# Fitting a minibinder to a Photobacterium damselae DUF4158 protein

The binder covers a patch of helices and loops on a DUF4158 domain-containing protein from Photobacterium damselae, rich in aromatic side chains and edged with polar ones. Nothing here has been assayed: both the structures and the effects on binding are model predictions.

Target: MAVNPNRLNILTQSEIQDYFGFPRFTQEDREYYFDLTNSEVSLIEEKWLLSSKIYFVLQLGYFKAKRMFFRFDAEEVVNDTSHIFGTYFGGDSN

Starting binder: DKLSRRLSALLSAVRAALRAAIEEDEDEDEEEIFELIAEMIIIVTSFYEVVVNGNSDGIEPALEYVADIKKSDNPVLRPVARVLEKLLKEPE

Modelled complex:
Amino acid sequence: MAVNPNRLNILTQSEIQDYFGFPRFTQEDREYYFDLTNSEVSLIEEKWLLSSKIYFVLQLGYFKAKRMFFRFDAEEVVNDTSHIFGTYFGGDSN
Amino acid sequence: DKLSRRLSALLSAVRAALRAAIEEDEDEDEEEIFELIAEMIIIVTSFYEVVVNGNSDGIEPALEYVADIKKSDNPVLRPVARVLEKLLKEPE
């Protein structure tokens, strides 16, 4: 156990920075950063599951806002996900 | 936690590739940088589809995408595509 880097059992420095730098979008932010061009929409692989298609849009919007790629859980992005679904994937009863 | 380490490894590779591309781009060609960013997000999403969503049908398309990147001989994307390939071929 002499080689037990705390990174594996607790958040690493990179993970701490990702978590604390993570965008907290307002509705205006969602309308701005998730407003994809036709070229961007065409990049979404049609064979992906819906959650992966939404994940692509999440990462793209967060990159536009913060110029980095984030790691996030589904629970952290429920409102952003709902917006994307309603905008691009037909929306349903949310 | 193996999933967390694998995703973190891929994201680290993507971040390193992005930084290298930005530091090497004298022309500040935003369109080329954006294309690289889109490709990187496709790489990360392809991993997400297979490993996080558990869609094994996504493995073959993801490996075909890796092969396409290798043919393009893109020095920024090839190391990331190789990390994706390695992660997709590891049994869970």

Labels such as W48 always mean target residues, while the binder's go by position. Helix 1 of the binder runs past R71, F69 and F63, and helix 2 crosses F56 toward W48 and S52. Each trial alters the parent, the best design so far. Changes come in groups, so individual explanations are inferences.

## The aromatic face and its edges

Trial 1 changes S to P at position 8, I to F at 42 and E to V at 49. The S hydrogen-bonds to R71, the I rests on W48 and F56, and the E hydrogen-bonds to S52 and the L49 backbone. Carrying these, the binder is predicted to attach far less firmly. No reliable pose emerges; proline may disrupt helix 1, and valine's side chain cannot hydrogen-bond.

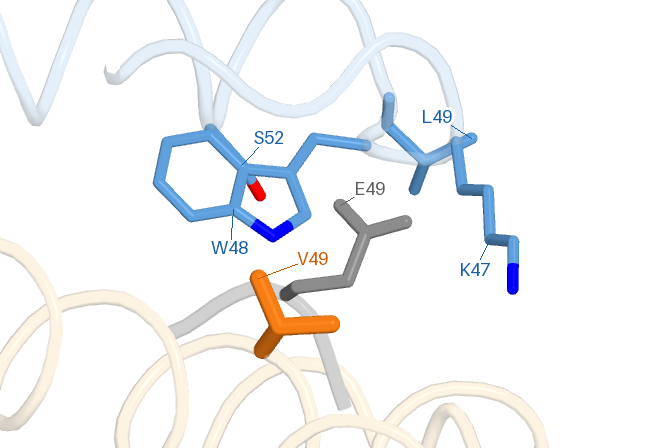
E to V at 49 near W48, L49 and S52, with the old side chain gray, the new orange and target residues blue. These views use one predicted model apiece and draw its polar contacts as dashes; the text follows the consensus of the predictions, so the two can differ.

Trial 2 changes L to F at position 11 (against R71), I to Y at 41 (against F56, Q59, L60 and F69) and T to L at 45 (against W48, S52 and Y55). This binder is expected to stick far worse than the parent. Its placement is uncertain, perhaps because larger side chains crowd the interface.

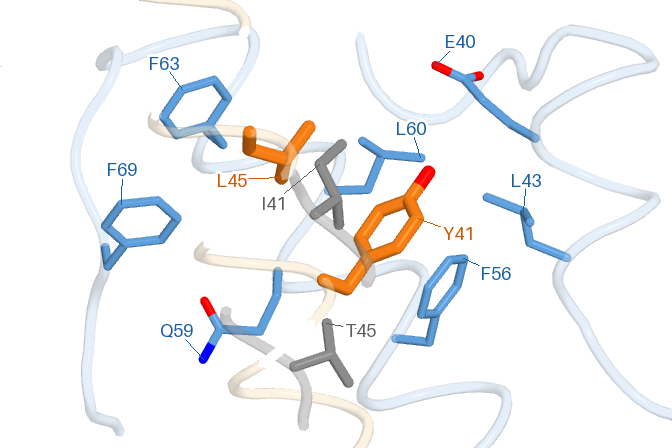
I to Y at 41 and T to L at 45, near F56, L60 and F69.

Trial 3 changes R to N at position 15, I to T at 41 and S to N at 46. The R bonds to S14, D18 and the F69 backbone, the I sits as before, and the S grazes W48. Introducing these increases predicted affinity, making this the new parent. The N at 15 keeps the backbone bond and lies against M68 and F69, the T still meets F56, L60 and F69, and the N at 46 hydrogen-bonds to W48. These close contacts may outweigh the lost D18 salt bridge.

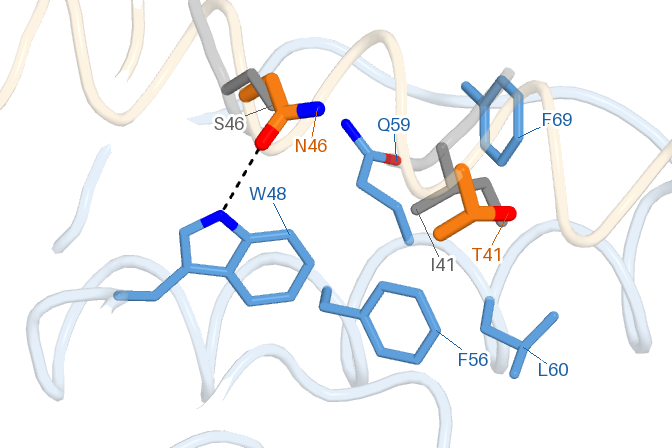
I to T at 41 and S to N at 46, near W48, F56 and F69.

## Around R71 and F63

Trial 4 changes L to Q at positions 7 (brushing Y55) and 11 (against R71), and T to V at 41 (against F56, L60 and F69). Next to the parent, modelled binding is much worse. The Q at 11 hydrogen-bonds to Y55 and the F70 and R71 backbone, while the V keeps the same neighbors. The new bonds may not repay burying a polar group.

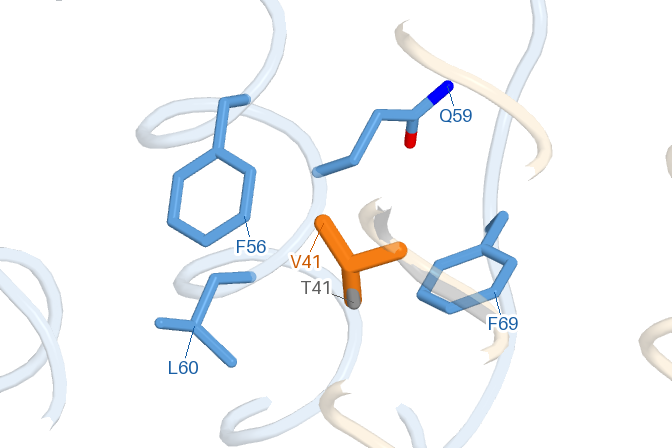
T to V at 41, beside F56, L60 and F69.

Trial 5 changes S to L at position 4 (hydrogen-bonded to R71), L to F at 11 (against R71) and E to Q at 49 (bonded to L49 and S52). With these, the predicted hold is far less firm. The F reaches Q59, F69 and F70 too, and the Q keeps both bonds, but position 4 loses contact. That loss or the missing negative charge could matter.

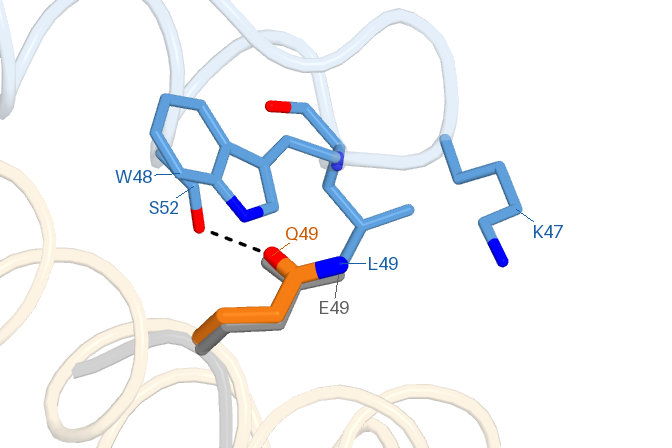
E to Q at 49, beside W48, L49 and S52.

Trial 6 changes L to N at position 18 (against F63 and F69), I to A at 37 (against F63) and T to F at 45 (against W48, S52 and F56). The binder bearing these is predicted to stick worse than the parent. The N bonds to R67 but leaves F69, the A adds K64, and the F keeps its neighbors. The pose shifts, possibly to accommodate the ring, and position 46 loses its W48 bond.

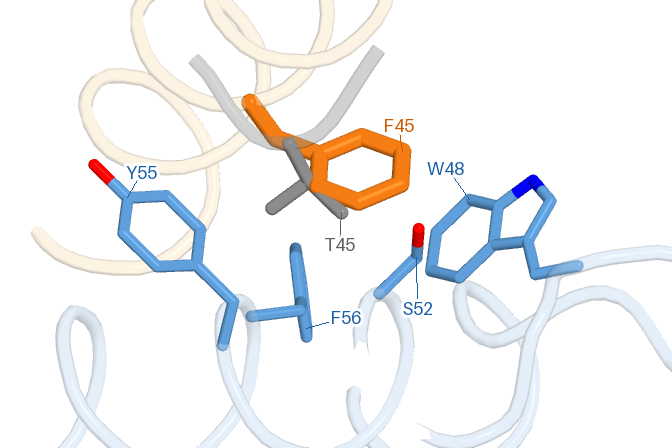
T to F at 45, near W48, S52 and F56.

Trial 7 changes L to P at position 11 (against R71), I to M at 22 (against F63) and E to K at 49 (bonded to L49 and S52). Computed affinity drops sharply. The model finds no convincing arrangement; a proline within the helix and a charge reversal are both suspects.

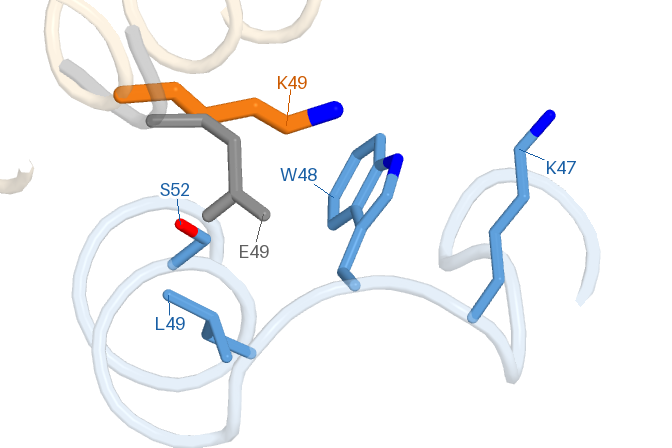
E to K at 49, near K47, L49 and S52.

## Helix 2 across F56

Trial 8 changes L to H at position 7 (brushing Y55), F to Y at 34 (against E40) and T to F at 45 (against W48, S52 and F56). Compared with the parent, predicted binding is far worse. Without a trustworthy pose, crowding at 45 is only a guess.

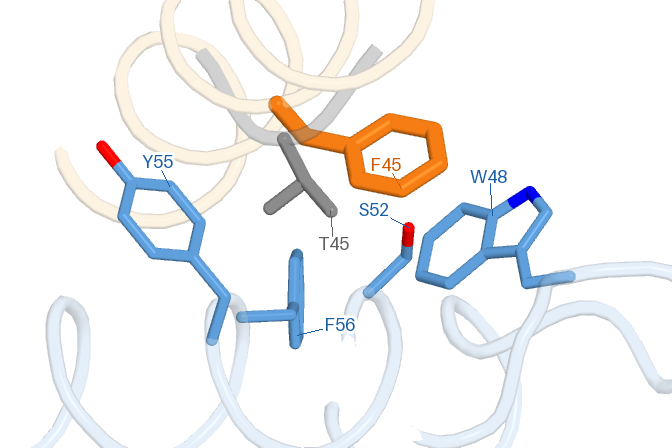
T to F at 45, amid W48, Y55 and F56.

Trial 9 changes N to V at position 15 (bonded to the F69 backbone), I to M at 22 (against F63) and I to L at 42 (against L43 and W48). So altered, the binder is expected to attach much less firmly. The M and L keep their partners, but the V only skims F69, pointing to the lost hydrogen bond.

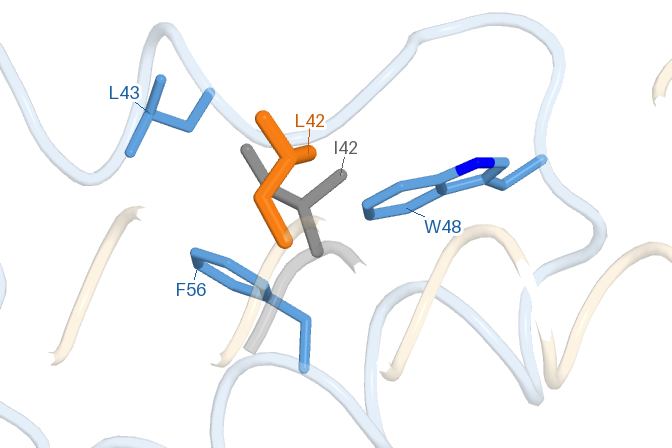
I to L at 42, near L43, W48 and F56.

Trial 10 changes L to M at position 18 (against F63 and F69), T to K at 41 (against F56, L60 and F69) and Y to F at 48 (against S52 and Y55). This version is modelled as sticking far worse than the parent. No dependable complex results, plausibly because lysine puts a long, charged side chain among hydrophobic ones.

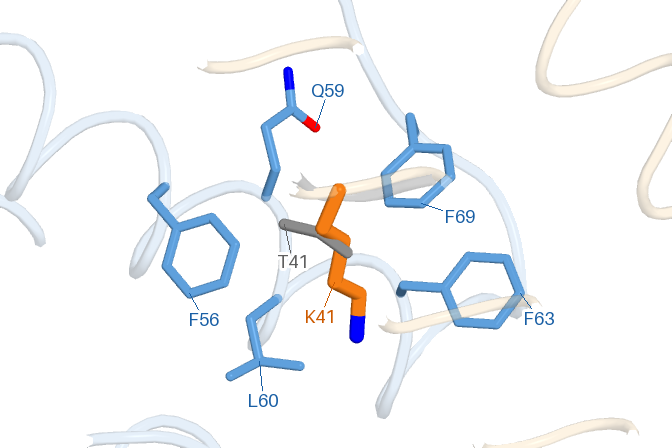
T to K at 41, facing F56, L60 and F69.

## The two ends of the patch

Trial 11 changes L to F at position 7 (brushing Y55), L to Q at 11 (against R71) and I to Q at 37 (against F63). Introducing them greatly lowers predicted affinity. The F meets Y55 and R71, the Q at 11 bonds to the F70 backbone, and the Q at 37 adds L60. These added contacts don't explain the decline, though burying amides may be costly.

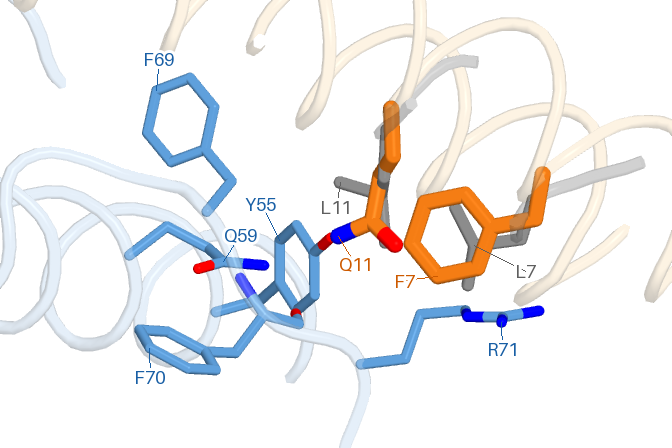
L to Q at 11 and L to F at 7, near Y55, F70 and R71.

Trial 12 changes L to I at position 7 (brushing Y55), E to R at 49 (bonded to L49 and S52) and N to H at 55 (no lasting contact). Beside the parent, this variant is computed to bind worse. The H reaches L49, but positions 49 and 46 lose their hydrogen bonds, a likely cost.

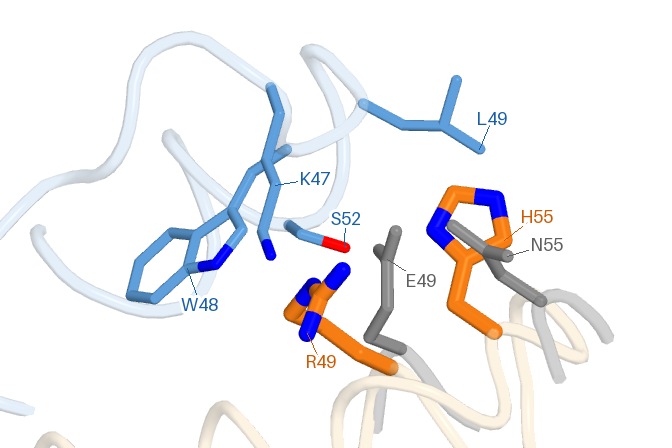
E to R at 49 and N to H at 55, near W48, L49 and S52.

Trial 13 changes S to L at position 4 (bonded to R71), N to Y at 15 (bonded to the F69 backbone) and I to A at 22 (against F63). Carrying these, the binder is predicted to hold far less firmly. The L and A lose contact, and the Y lies on R67 and M68 without the backbone bond, probably loosening helix 1.

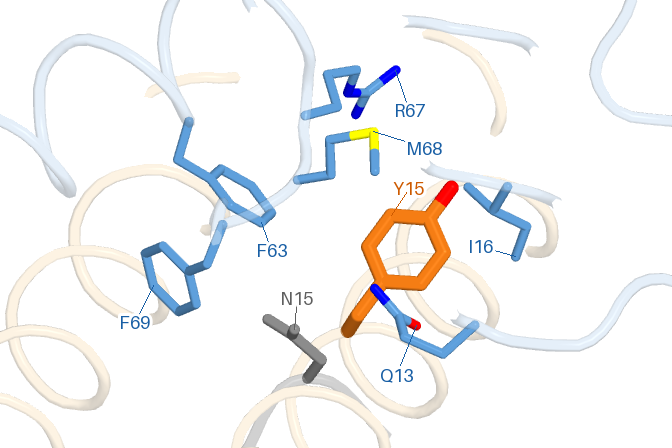
N to Y at 15, near R67, M68 and F69.

## The rim at W48, L49 and S52

Trial 14 changes I to E at position 22 (against F63), E to F at 49 (bonded to L49 and S52) and N to W at 53 (bonded to S51 and S52). The result is expected to stick much worse than the parent. The new E forms a salt bridge with R67, but the rings merely touch L49 and S51, apparently a poor trade for the rim's hydrogen bonds.

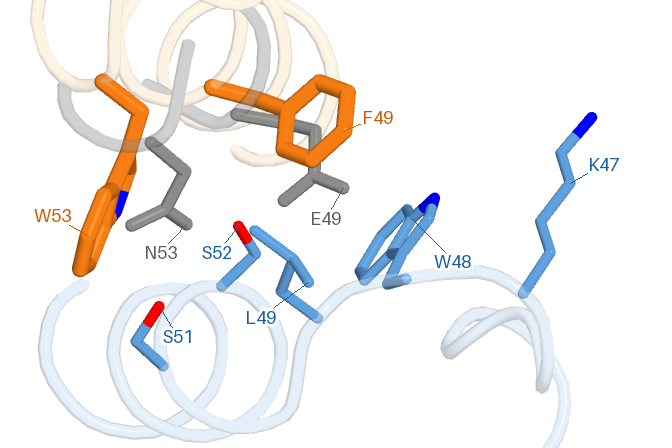
E to F at 49 and N to W at 53, near L49, S51 and S52.

Trial 15 changes N to V at position 15 (bonded to the F69 backbone), I to V at 22 (against F63) and E to M at 49 (bonded to L49 and S52). Together they cut modelled affinity steeply. The pose is unresolved, perhaps because both helices lose a polar anchor.

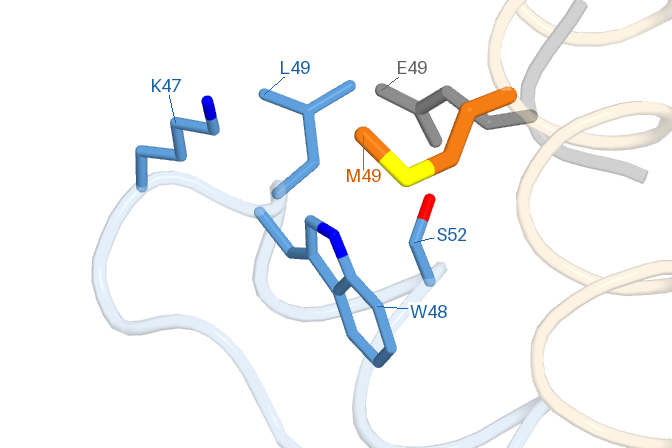
E to M at 49, beside W48, L49 and S52.

Trial 16 changes L to Q at position 7 and V to A at 44 (both brushing Y55), and E to I at 49 (bonded to L49 and S52). Relative to the parent, predicted binding is worse. The Q reaches R71 and the I rests on W48 and S52, but the hydrogen bonds from 49 and 46 vanish, which may explain it.

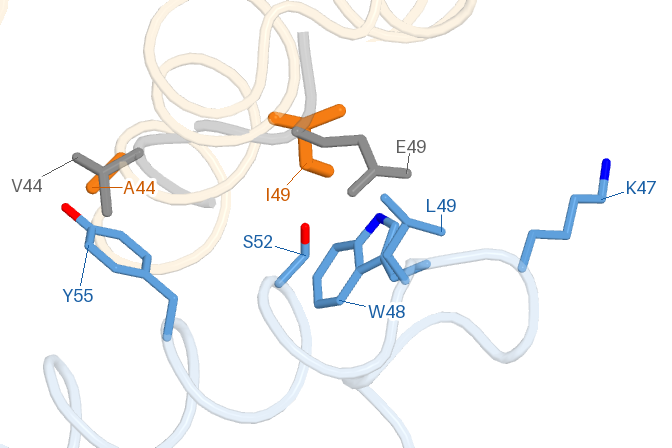
E to I at 49 and V to A at 44, near W48, S52 and Y55.

Trial 17 changes I to M at position 42 (against L43 and W48), E to D at 49 (bonded to L49 and S52) and V to A at 80 (no lasting contact). With these, the binder is predicted to attach more firmly, and it becomes the parent. The M adds F56, the D keeps both bonds, and position 55 now bonds to the K47 backbone. The shorter acid and flexible methionine may seat the rim more snugly.

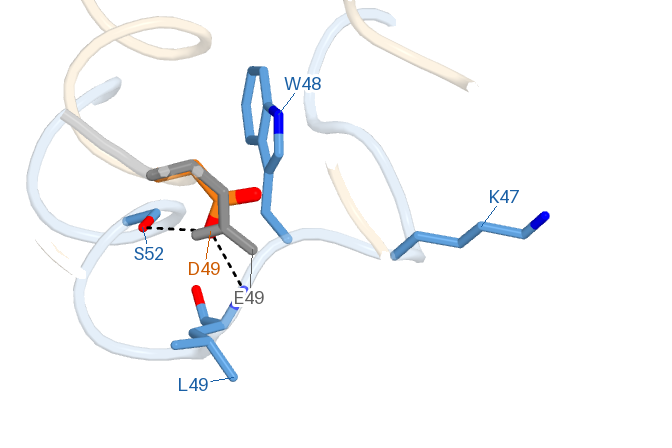
E to D at 49, near K47, L49 and S52.

Trial 18 changes M to Q at position 42 (against L43, W48 and F56), N to V at 53 (bonded to S51 and S52) and N to I at 55 (bonded to the K47 backbone). The binder bearing these is expected to stick far worse than the parent. The Q bonds to the L43 backbone but leaves F56, and both asparagines' bonds disappear, probably weakening the rim.

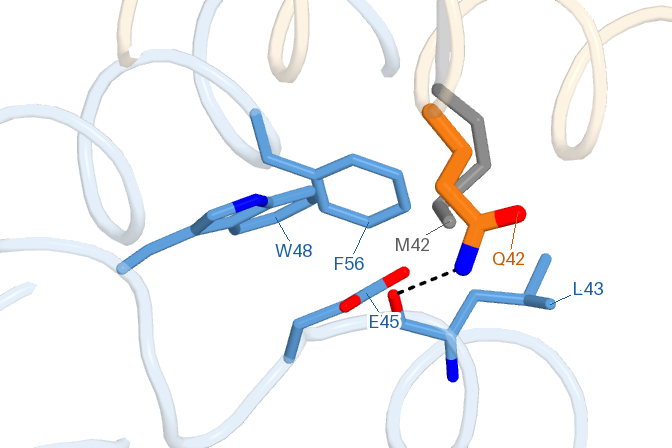
M to Q at 42, near L43, W48 and F56.

## What this surface wants

The best design overall comes from trial 17 and retains the changes from trial 3.

Final binder: DKLSRRLSALLSAVNAALRAAIEEDEDEDEEEIFELIAEMTMIVTNFYDVVVNGNSDGIEPALEYVADIKKSDNPVLRPAARVLEKLLKEPE

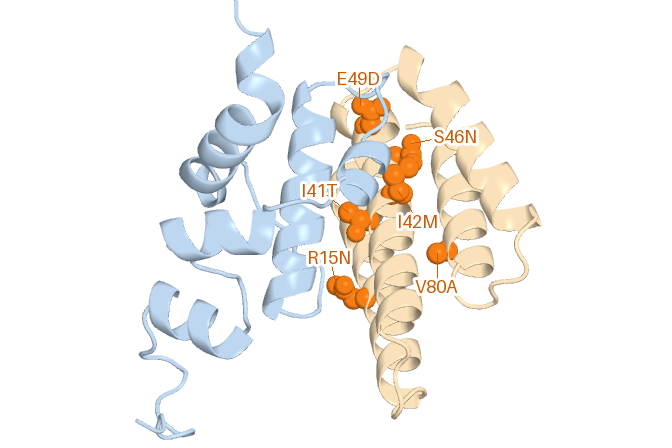
The final complex, target pale blue and binder pale orange, with side chains that differ from the start as orange spheres.

The predictions favor a closely fitted center with hydrogen bonds at its edges, although no change is tested alone. On helix 1, that means S at 4 and 8 and L at 11 for R71, N at 15 for the F69 backbone, and hydrophobic side chains at 18 and 22 over F63. On helix 2, it means I at 37 for F63, compact T at 41 and 45 around F56, and M at 42 spanning L43, W48 and F56.

At the rim, they favor N at 46 for W48, an acid at 49 (D in the best design) for S52 and the L49 backbone, and N at 53 and 55 for S51, S52 and K47. They argue against proline in helix 1, bulk at 41 or 45, positive charge at 41 or 49, and hydrophobic replacements for the polar anchors.